A tyrosine, flanked along its helix by two phenylalanines, stood out in this glutamine-rich site on the molecular chaperone Skp from Porphyromonas. The structures were all computed, so every effect on binding is a prediction, not a measurement.

Target sequence: MLFPIFAGAQSHKIGIVDSQKVLSEMPEMKSMQAELDNLAKKYEDTLVQLQKEFQTKYQDFVKEQETMVESIKSRKQQELEDLSKRIQDLNNVAQQDMQKKQVELFAPIQTKLREAINKVGNDGGFTYIMDASQMLYVGSGSEDVTSLVKSKLGL

Starting minibinder, 92 residues: EEEEEEEEEEEELSEFEEFFKKTFKPKIKKRKSRFKRRYKDFEEFLEDLDDDDIDDKLRKLLKDVFKGGKDFQKFFEDEYEELYEIYKKSFR

Backbone model:
């Protein structure tokens, strides 16, 4: 009775993809840039408005403080403190909202790219498809699948 | 002391970091310029104030408001680095 012993040294089909080039050509990247800029502009508008409000109230306070009753002076000073706190809170809210929007907008772009790469790998019988940007050296034994991935994305 | 040029190695950006920087840098520059123009009036207001006529509590409020504007501007400068970190987590 013969036991066939097969050496498992088979050739692996290795693909290389330039994911940055693919991303740069995906129209969703431009849409994401525009949405992030619009959100940033909304927070910028709010910040400028709050700072102008602070400036106006501060100038009125300085001009009028010598004629204010102490209890009114304290209240007006508290209003300036509250507005200063709103400006600081705006920075925190803006940062959190921008980060959340970045994840929200970029995640589906990465998913779409990953799915296209997986499809190319499965259809072409690749063992590995590696990102060119992660490689120190790419030899002649690897296959550039960037055009195939772009084709799967309709680019 | 003289700075060592060999220790001032250019910060090596990964190809992904360089991609995000190129993709977002024109937008970040535009936002920064727009914000700087709109913030200029407030900056001039702060520069015209006479420090001798301001009590310490009000002086602190002015510094906090000024810092808030600077912090907001700095956030825009760091945007592409955060996208790169999100990208790394999404591919793990």
């Amino acid at each position: 009775m013969l036991f066939p012993i097969f050496a498992g040294a088979q050739s692996h089909k290795i693909g290389i993809v330039d994911s940055q080039k693919v991303l740069s050509e995906m129209p969703e990247m431009k849409s994401m840039q525009a949405e992030l800029d619009n959100l940033a502009k909304k927070y910028e508008d709010t910040l400028v408005q709050l700072q102008k409000e602070f400036q106006t109230k501060y100038q009125d306070f300085v001009k009028e403080q010598e004629t204010m009753v102490e209890s009114i002076k304290s209240r007006k000073q508290q209003e300036l403190e509250d507005l200063s706190k709103r400006i600081q809170d705006l920075n925190n809210v803006a940062q959190q909202d921008m980060q959340k929007k970045q994840v929200e907008l970029f995640a589906p772009i990465q998913t779409k790219l990953r799915e296209a790469i997986n499809k190319v790998g499965n259809d072409g019988g690749f063992t590995y498809i590696m990102d060119a940007s992660q490689m120190l050296y790419v030899g002649s034994g690897s296959e550039d699948v960037t055009s195939l991935v772009k084709s799967k994305l309709g680019l | 002391e003289e700075e060592e040029e060999e220790e001032e190695e250019e910060e090596e950006l990964s190809e992904f970091e360089e991609f995000f920087k190129k993709t977002f840098k024109p937008k970040i520059k535009k936002r920064k310029s727009r914000f700087k123009r709109r913030y200029k009036d407030f900056e001039e207001f702060l520069e015209d104030l006479d420090d001798d006529d301001i009590d310490d509590k009000l002086r602190k409020l002015l510094k906090d408001v000024f810092k808030g504007g600077k912090d907001f501007q700095k956030f825009f400068e760091d945007e592409y680095e955060e996208l790169y970190e999100i990208y790394k987590k999404s591919f793990r």

The starting binder could not be placed reliably on Skp. Each candidate was made from the best binder so far, the working design.

The first candidate put aspartate in place of Glu15, proline in place of Phe24 and leucine in place of Arg31, with an unfavorable predicted effect on binding. It too lacked a reliable placement. Proline may have disturbed helix 2, where all three sat, but no swap was tested alone.

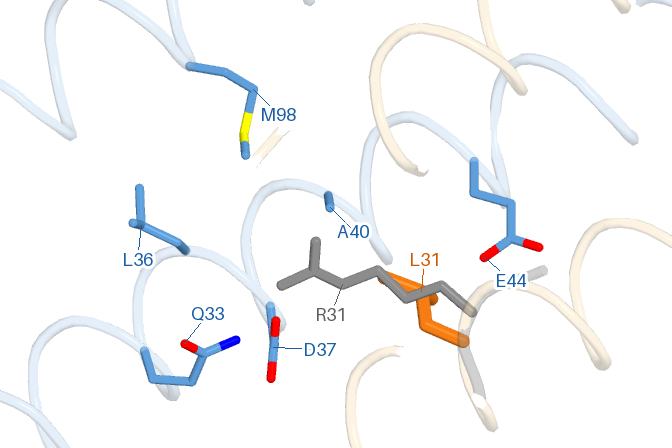
Leucine (orange) in place of Arg31 (gray), with target residues in blue, including Asp37 and Glu44. Throughout, dashed lines are the polar contacts of just the one model drawn; some don't hold up in repeat predictions, and the text doesn't count them.

Arginine in place of Lys57, in helix 3, probably left modeled binding about as tight. The arginine could be located, hydrogen-bonding to target Gln77 and pairing with Glu81, but the swap conserved the charge and brought no clear gain. Lysine stayed.

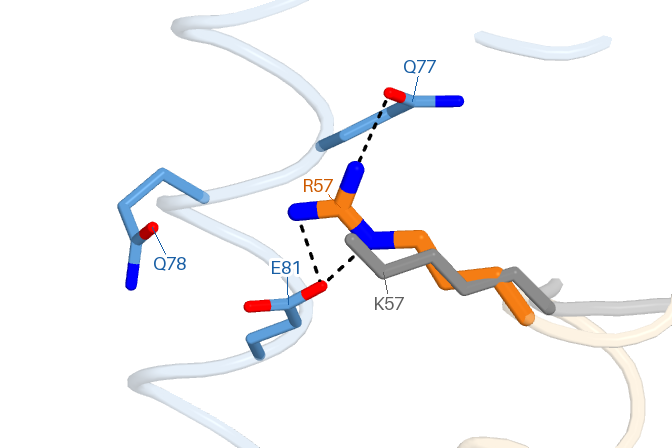
Arginine in place of Lys57, with target Gln77, Gln78 and Glu81.

With proline in place of Phe76, recognition of Skp was predicted to deteriorate. Neither version gave trustworthy contacts, though proline lacks the backbone amide hydrogen a helix relies on and may have distorted helix 3. The swap was dropped.

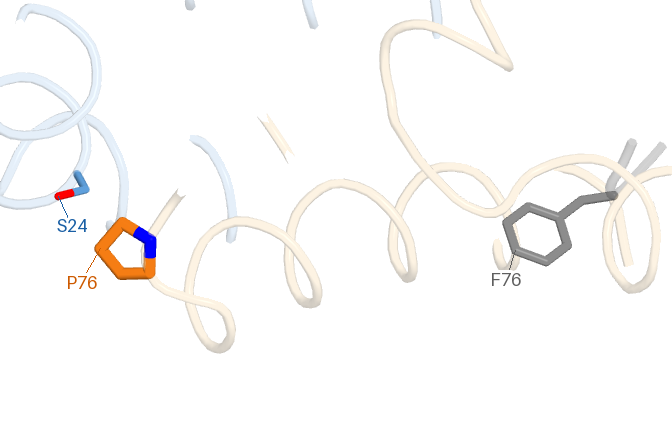
Proline in place of Phe76, with target Ser24 and the old binder laid onto the new pose.

Applied to the working design, valine in place of Thr23 favored predicted binding and was kept. The binder now had a defined placement, with a backbone hydrogen bond between this helix 2 residue and target Gln33. Valine trades threonine's hydroxyl for a methyl, which may have better suited the helix or its surroundings.

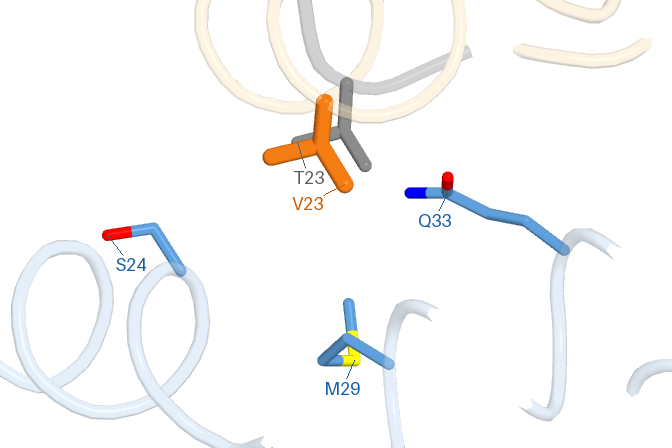
Valine in place of Thr23, with target Ser24, Met29 and Gln33.

The candidate with glutamate in place of Asp41 engaged Skp, by prediction, about as strongly as the working design. Neither acid held a lasting contact from this helix 2 position, which may explain the indifference, although binder Phe16 and Phe24 lost some packing. It was not kept.

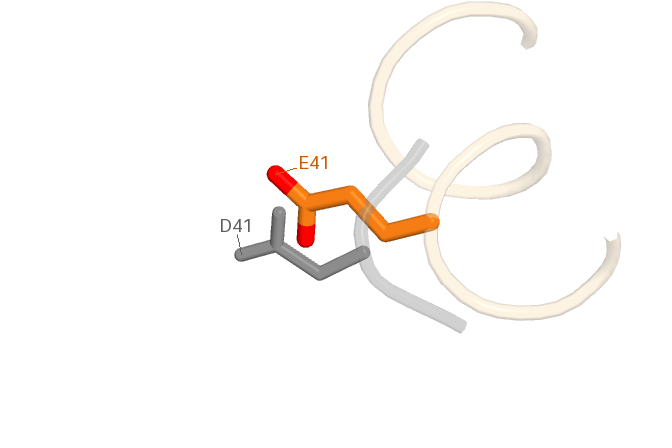
Glutamate in place of Asp41, with no target residue near enough to draw.

Relative to the working design, methionine in place of Leu58 hardly altered the computed association. In helix 3, leucine had rested against target Tyr58 and Phe61; the longer methionine kept Tyr58 but exchanged Phe61 for Gln77 and Leu80. Packing lost elsewhere perhaps offset that reach, and leucine remained.

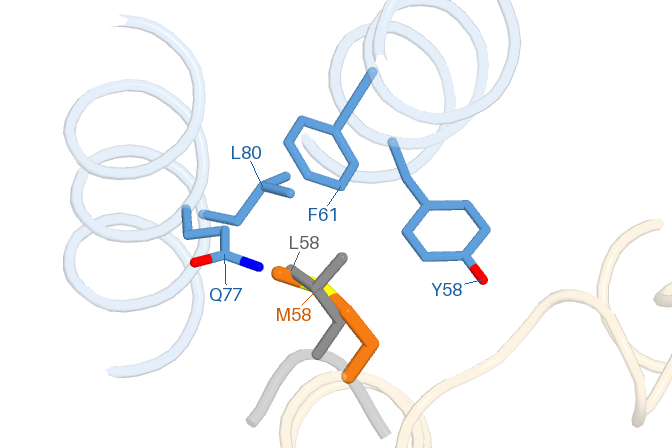
Methionine in place of Leu58, with target Tyr58, Phe61, Gln77 and Leu80.

Glutamine in place of Lys27, aspartate in place of Tyr39 and threonine in place of Leu83 together had an unfavorable predicted effect. The lysine had grazed target Gln33, while the tyrosine and leucine lay against target Gln51 and Gln102, respectively. Afterward the binder could no longer be placed reliably. Smaller, polar side chains plausibly removed useful packing surface, and the set was discarded.

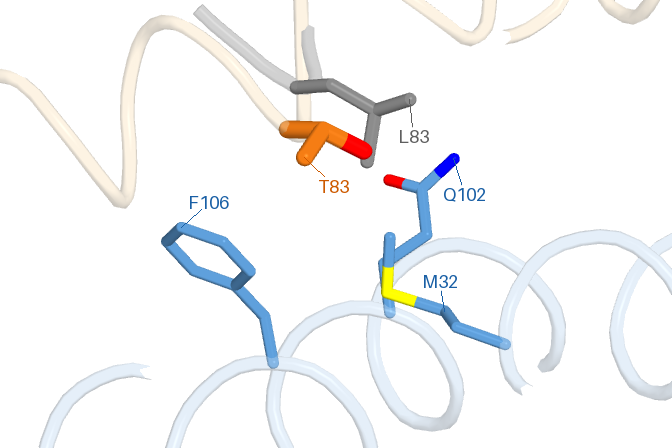
Threonine in place of Leu83, with target Met32, Gln102 and Phe106.

Methionine in place of Phe45, isoleucine in place of Gly69 and methionine in place of Phe72 probably left modeled binding tighter. Binder position 45 kept its partners, target Gln55, Tyr58 and Gln59. In helix 3, Ile69 settled against target Leu47 and Gln51, which glycine had only skimmed, and Met72 kept target Leu47 and Asn91 while trading Tyr43, Glu44 and Ala94 for Leu90. Filling the space beside glycine is an appealing explanation, though unproven. All three were carried forward.

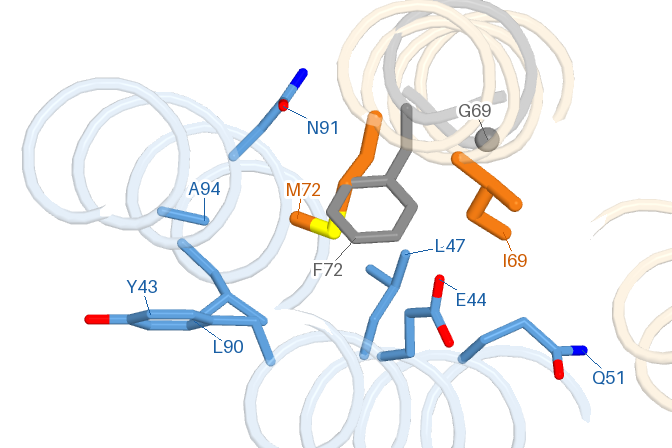
Methionine in place of Phe72 and isoleucine in place of Gly69, with target Leu47, Gln51, Leu90 and Asn91.

With histidine in place of Arg31 and proline in place of Asp55, recognition was expected to deteriorate. Arginine's salt bridge to target Asp37 gave way to histidine resting on target Glu44, while the loop proline only brushed target Gln65. A shorter, mostly neutral residue probably suited this acidic patch less, although proline may have contributed. Neither was retained.

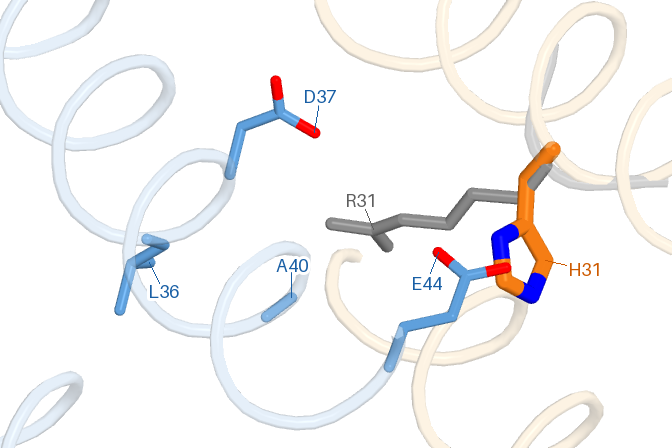
Histidine in place of Arg31, with target Asp37, Ala40 and Glu44.

Applied to the working design, alanine in place of Leu49 and glycine in place of Leu62 favored computed binding, and both were adopted. Binder position 49 still only grazed target Tyr58, and position 62 gave up most of its packing on target Phe54 and Tyr58. Binder Leu58, however, gained a backbone hydrogen bond to that tyrosine. Less bulk may have let the helices seat better around the rings.

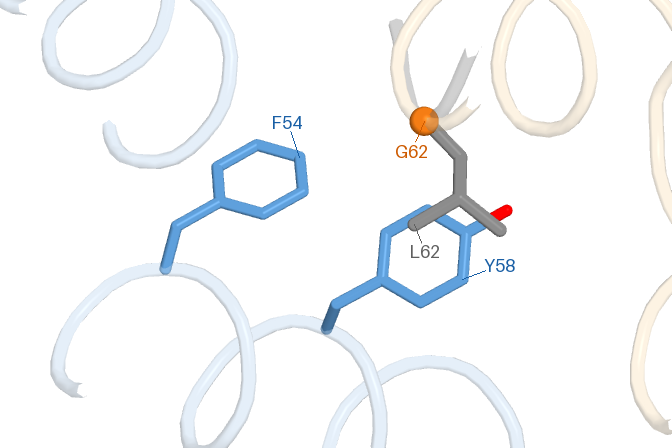
Glycine in place of Leu62, with target Phe54 and Tyr58.

The candidate with phenylalanine in place of Tyr87 was predicted to engage Skp about as strongly as the working design. Removing the hydroxyl cost a hydrogen bond to target Ser19, but the ring stayed against target Leu23 and Phe106 and added Gln20. The ring seemed to matter more at this end of helix 3. Tyrosine stayed.

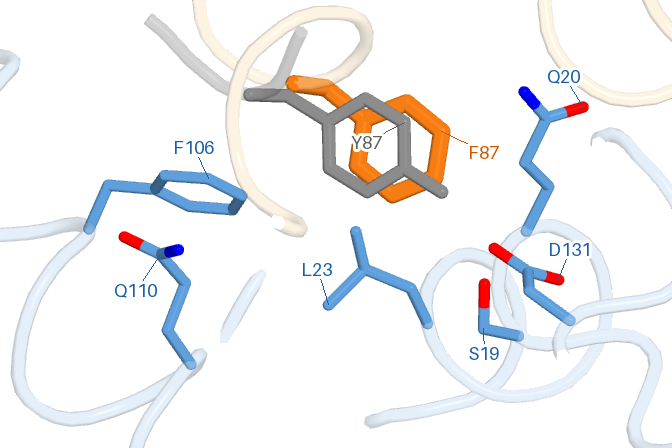
Phenylalanine in place of Tyr87, with target Ser19, Gln20, Leu23 and Phe106.

Relative to the working design, glycine in place of Asp53 and isoleucine in place of Phe75 strengthened the predicted association. Loop position 53 had no lasting contact either way. Ile75 kept target Gln95 and Met98 but released Gln99, and binder Met72 gained a backbone hydrogen bond to target Asn91. A more pliable loop or a closer fit of helix 3 could have been responsible. Both went forward.

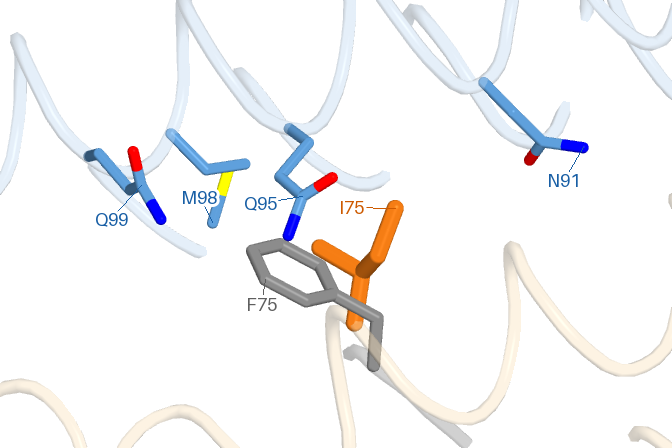
Isoleucine in place of Phe75, with target Asn91, Gln95, Met98 and Gln99.

Arginine in place of Lys25, glutamate in place of Asp41 and serine in place of Glu79 had a roughly neutral predicted effect. Neither Arg25 nor Glu41 held on to Skp. Serine removed a negative charge near target Asp37 and made a backbone hydrogen bond to target Gln102, but lost glutamate's packing on target Leu36. Gains and losses may have canceled, and none was kept.

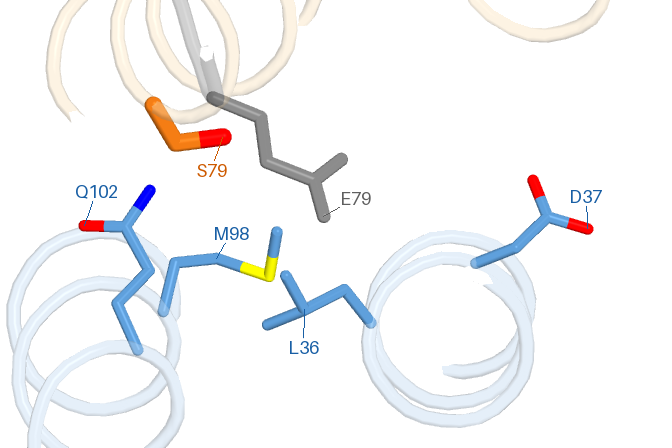
Serine in place of Glu79, with target Leu36, Asp37 and Gln102.

Tryptophan in place of Phe19 and methionine in place of Leu58 probably left modeled binding about as tight. The larger ring kept target Ser24 and Met29 but lost Leu23, while methionine added target Gln77 and Leu80 to leucine's contacts. Extra reach again brought no evident benefit, and the working design stood.

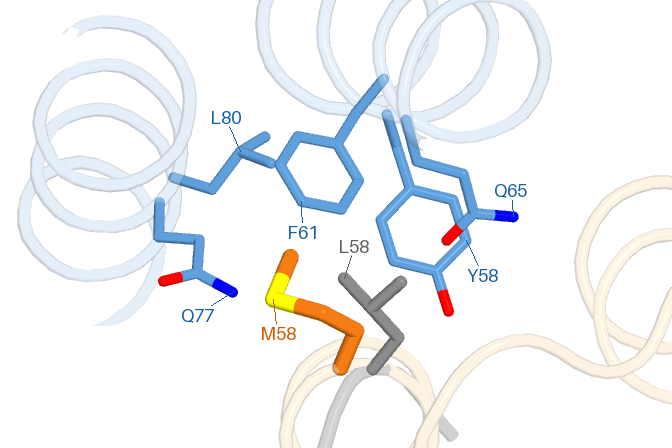
Methionine in place of Leu58, with target Tyr58, Phe61, Gln65, Gln77 and Leu80.

With leucine in place of Phe42, alanine in place of Leu58 and phenylalanine in place of Met72, recognition was predicted to deteriorate. Leu42 kept target Gln55 but lost Gln51 and Phe54, and Ala58 stopped packing against target Tyr58, though the backbone hydrogen bond survived. Phe72 reached target Tyr43 and Glu44 but lost Ala94 and the hydrogen bond to Asn91. Thinner cover over the target's aromatics was one plausible cause. The set was dropped.

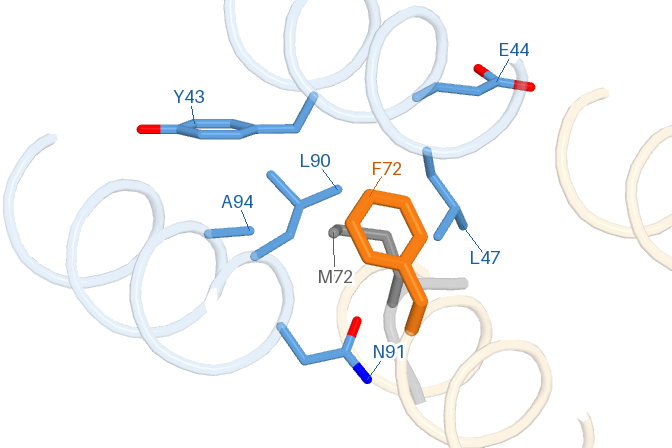
Phenylalanine in place of Met72, with target Tyr43, Glu44, Leu47 and Asn91.

Applied to the working design, leucine in place of Phe35 disfavored predicted binding and was not kept. This helix 2 phenylalanine had no lasting target contact, whereas leucine lay against target Glu44. Binder Arg31 lost its salt bridge to that glutamate, Met72 its hydrogen bond to target Asn91, and Ile75 its contact with target Met98. The ring may have supported the interface indirectly.

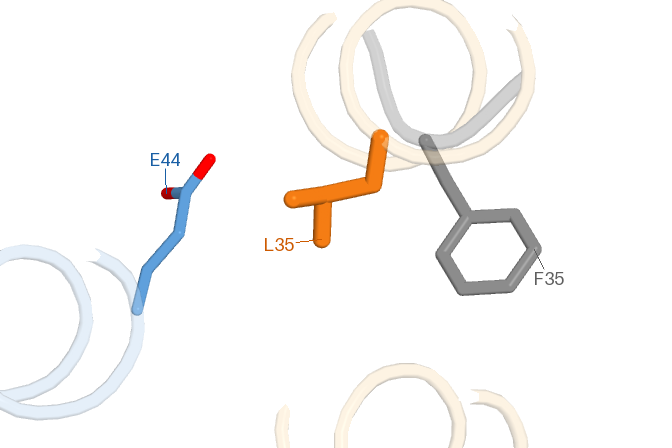
Leucine in place of Phe35, with target Glu44.

The best design was the twelfth candidate, carrying Val23, Met45, Ala49, Gly53, Gly62, Ile69, Met72 and Ile75. It fared far better than the start in prediction, with a confidently modeled interface.

Final sequence: EEEEEEEEEEEELSEFEEFFKKVFKPKIKKRKSRFKRRYKDFEEMLEDADDDGIDDKLRKLGKDVFKGIKDMQKIFEDEYEELYEIYKKSFR

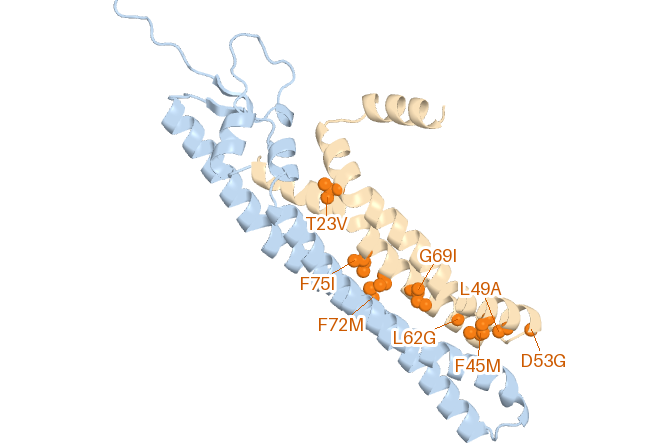
The final complex, with Skp pale blue, the binder pale orange and side chains that differ from the start as orange spheres.

The predictions favored two binder helices laying mostly nonpolar side chains along Skp. Binder Phe42, Met45, Leu46, Leu58, Leu61 and Val65 covered the target's aromatic patch of Phe54, Tyr58 and Phe61. Binder Ile69, Met72 and Ile75 supplied medium-sized hydrophobic groups around target Leu47, Asn91 and Met98, beside the ring of binder Phe76. Farther along, binder Leu83 and rings at positions 19 and 87 met the surface around target Leu23 and Phe106. Positive charges at binder Lys27, Arg31 and Arg34 complemented target Asp37 and Glu44, as binder Lys57 did target Glu81.

The models also preferred valine at binder position 23, phenylalanine at 35 and, taken together, small residues at 49 and 62. They argued against helical prolines and, on the evidence of combined swaps only, against removing the charges at 27 and 31 or shrinking the side chains at 39, 42, 58 and 83.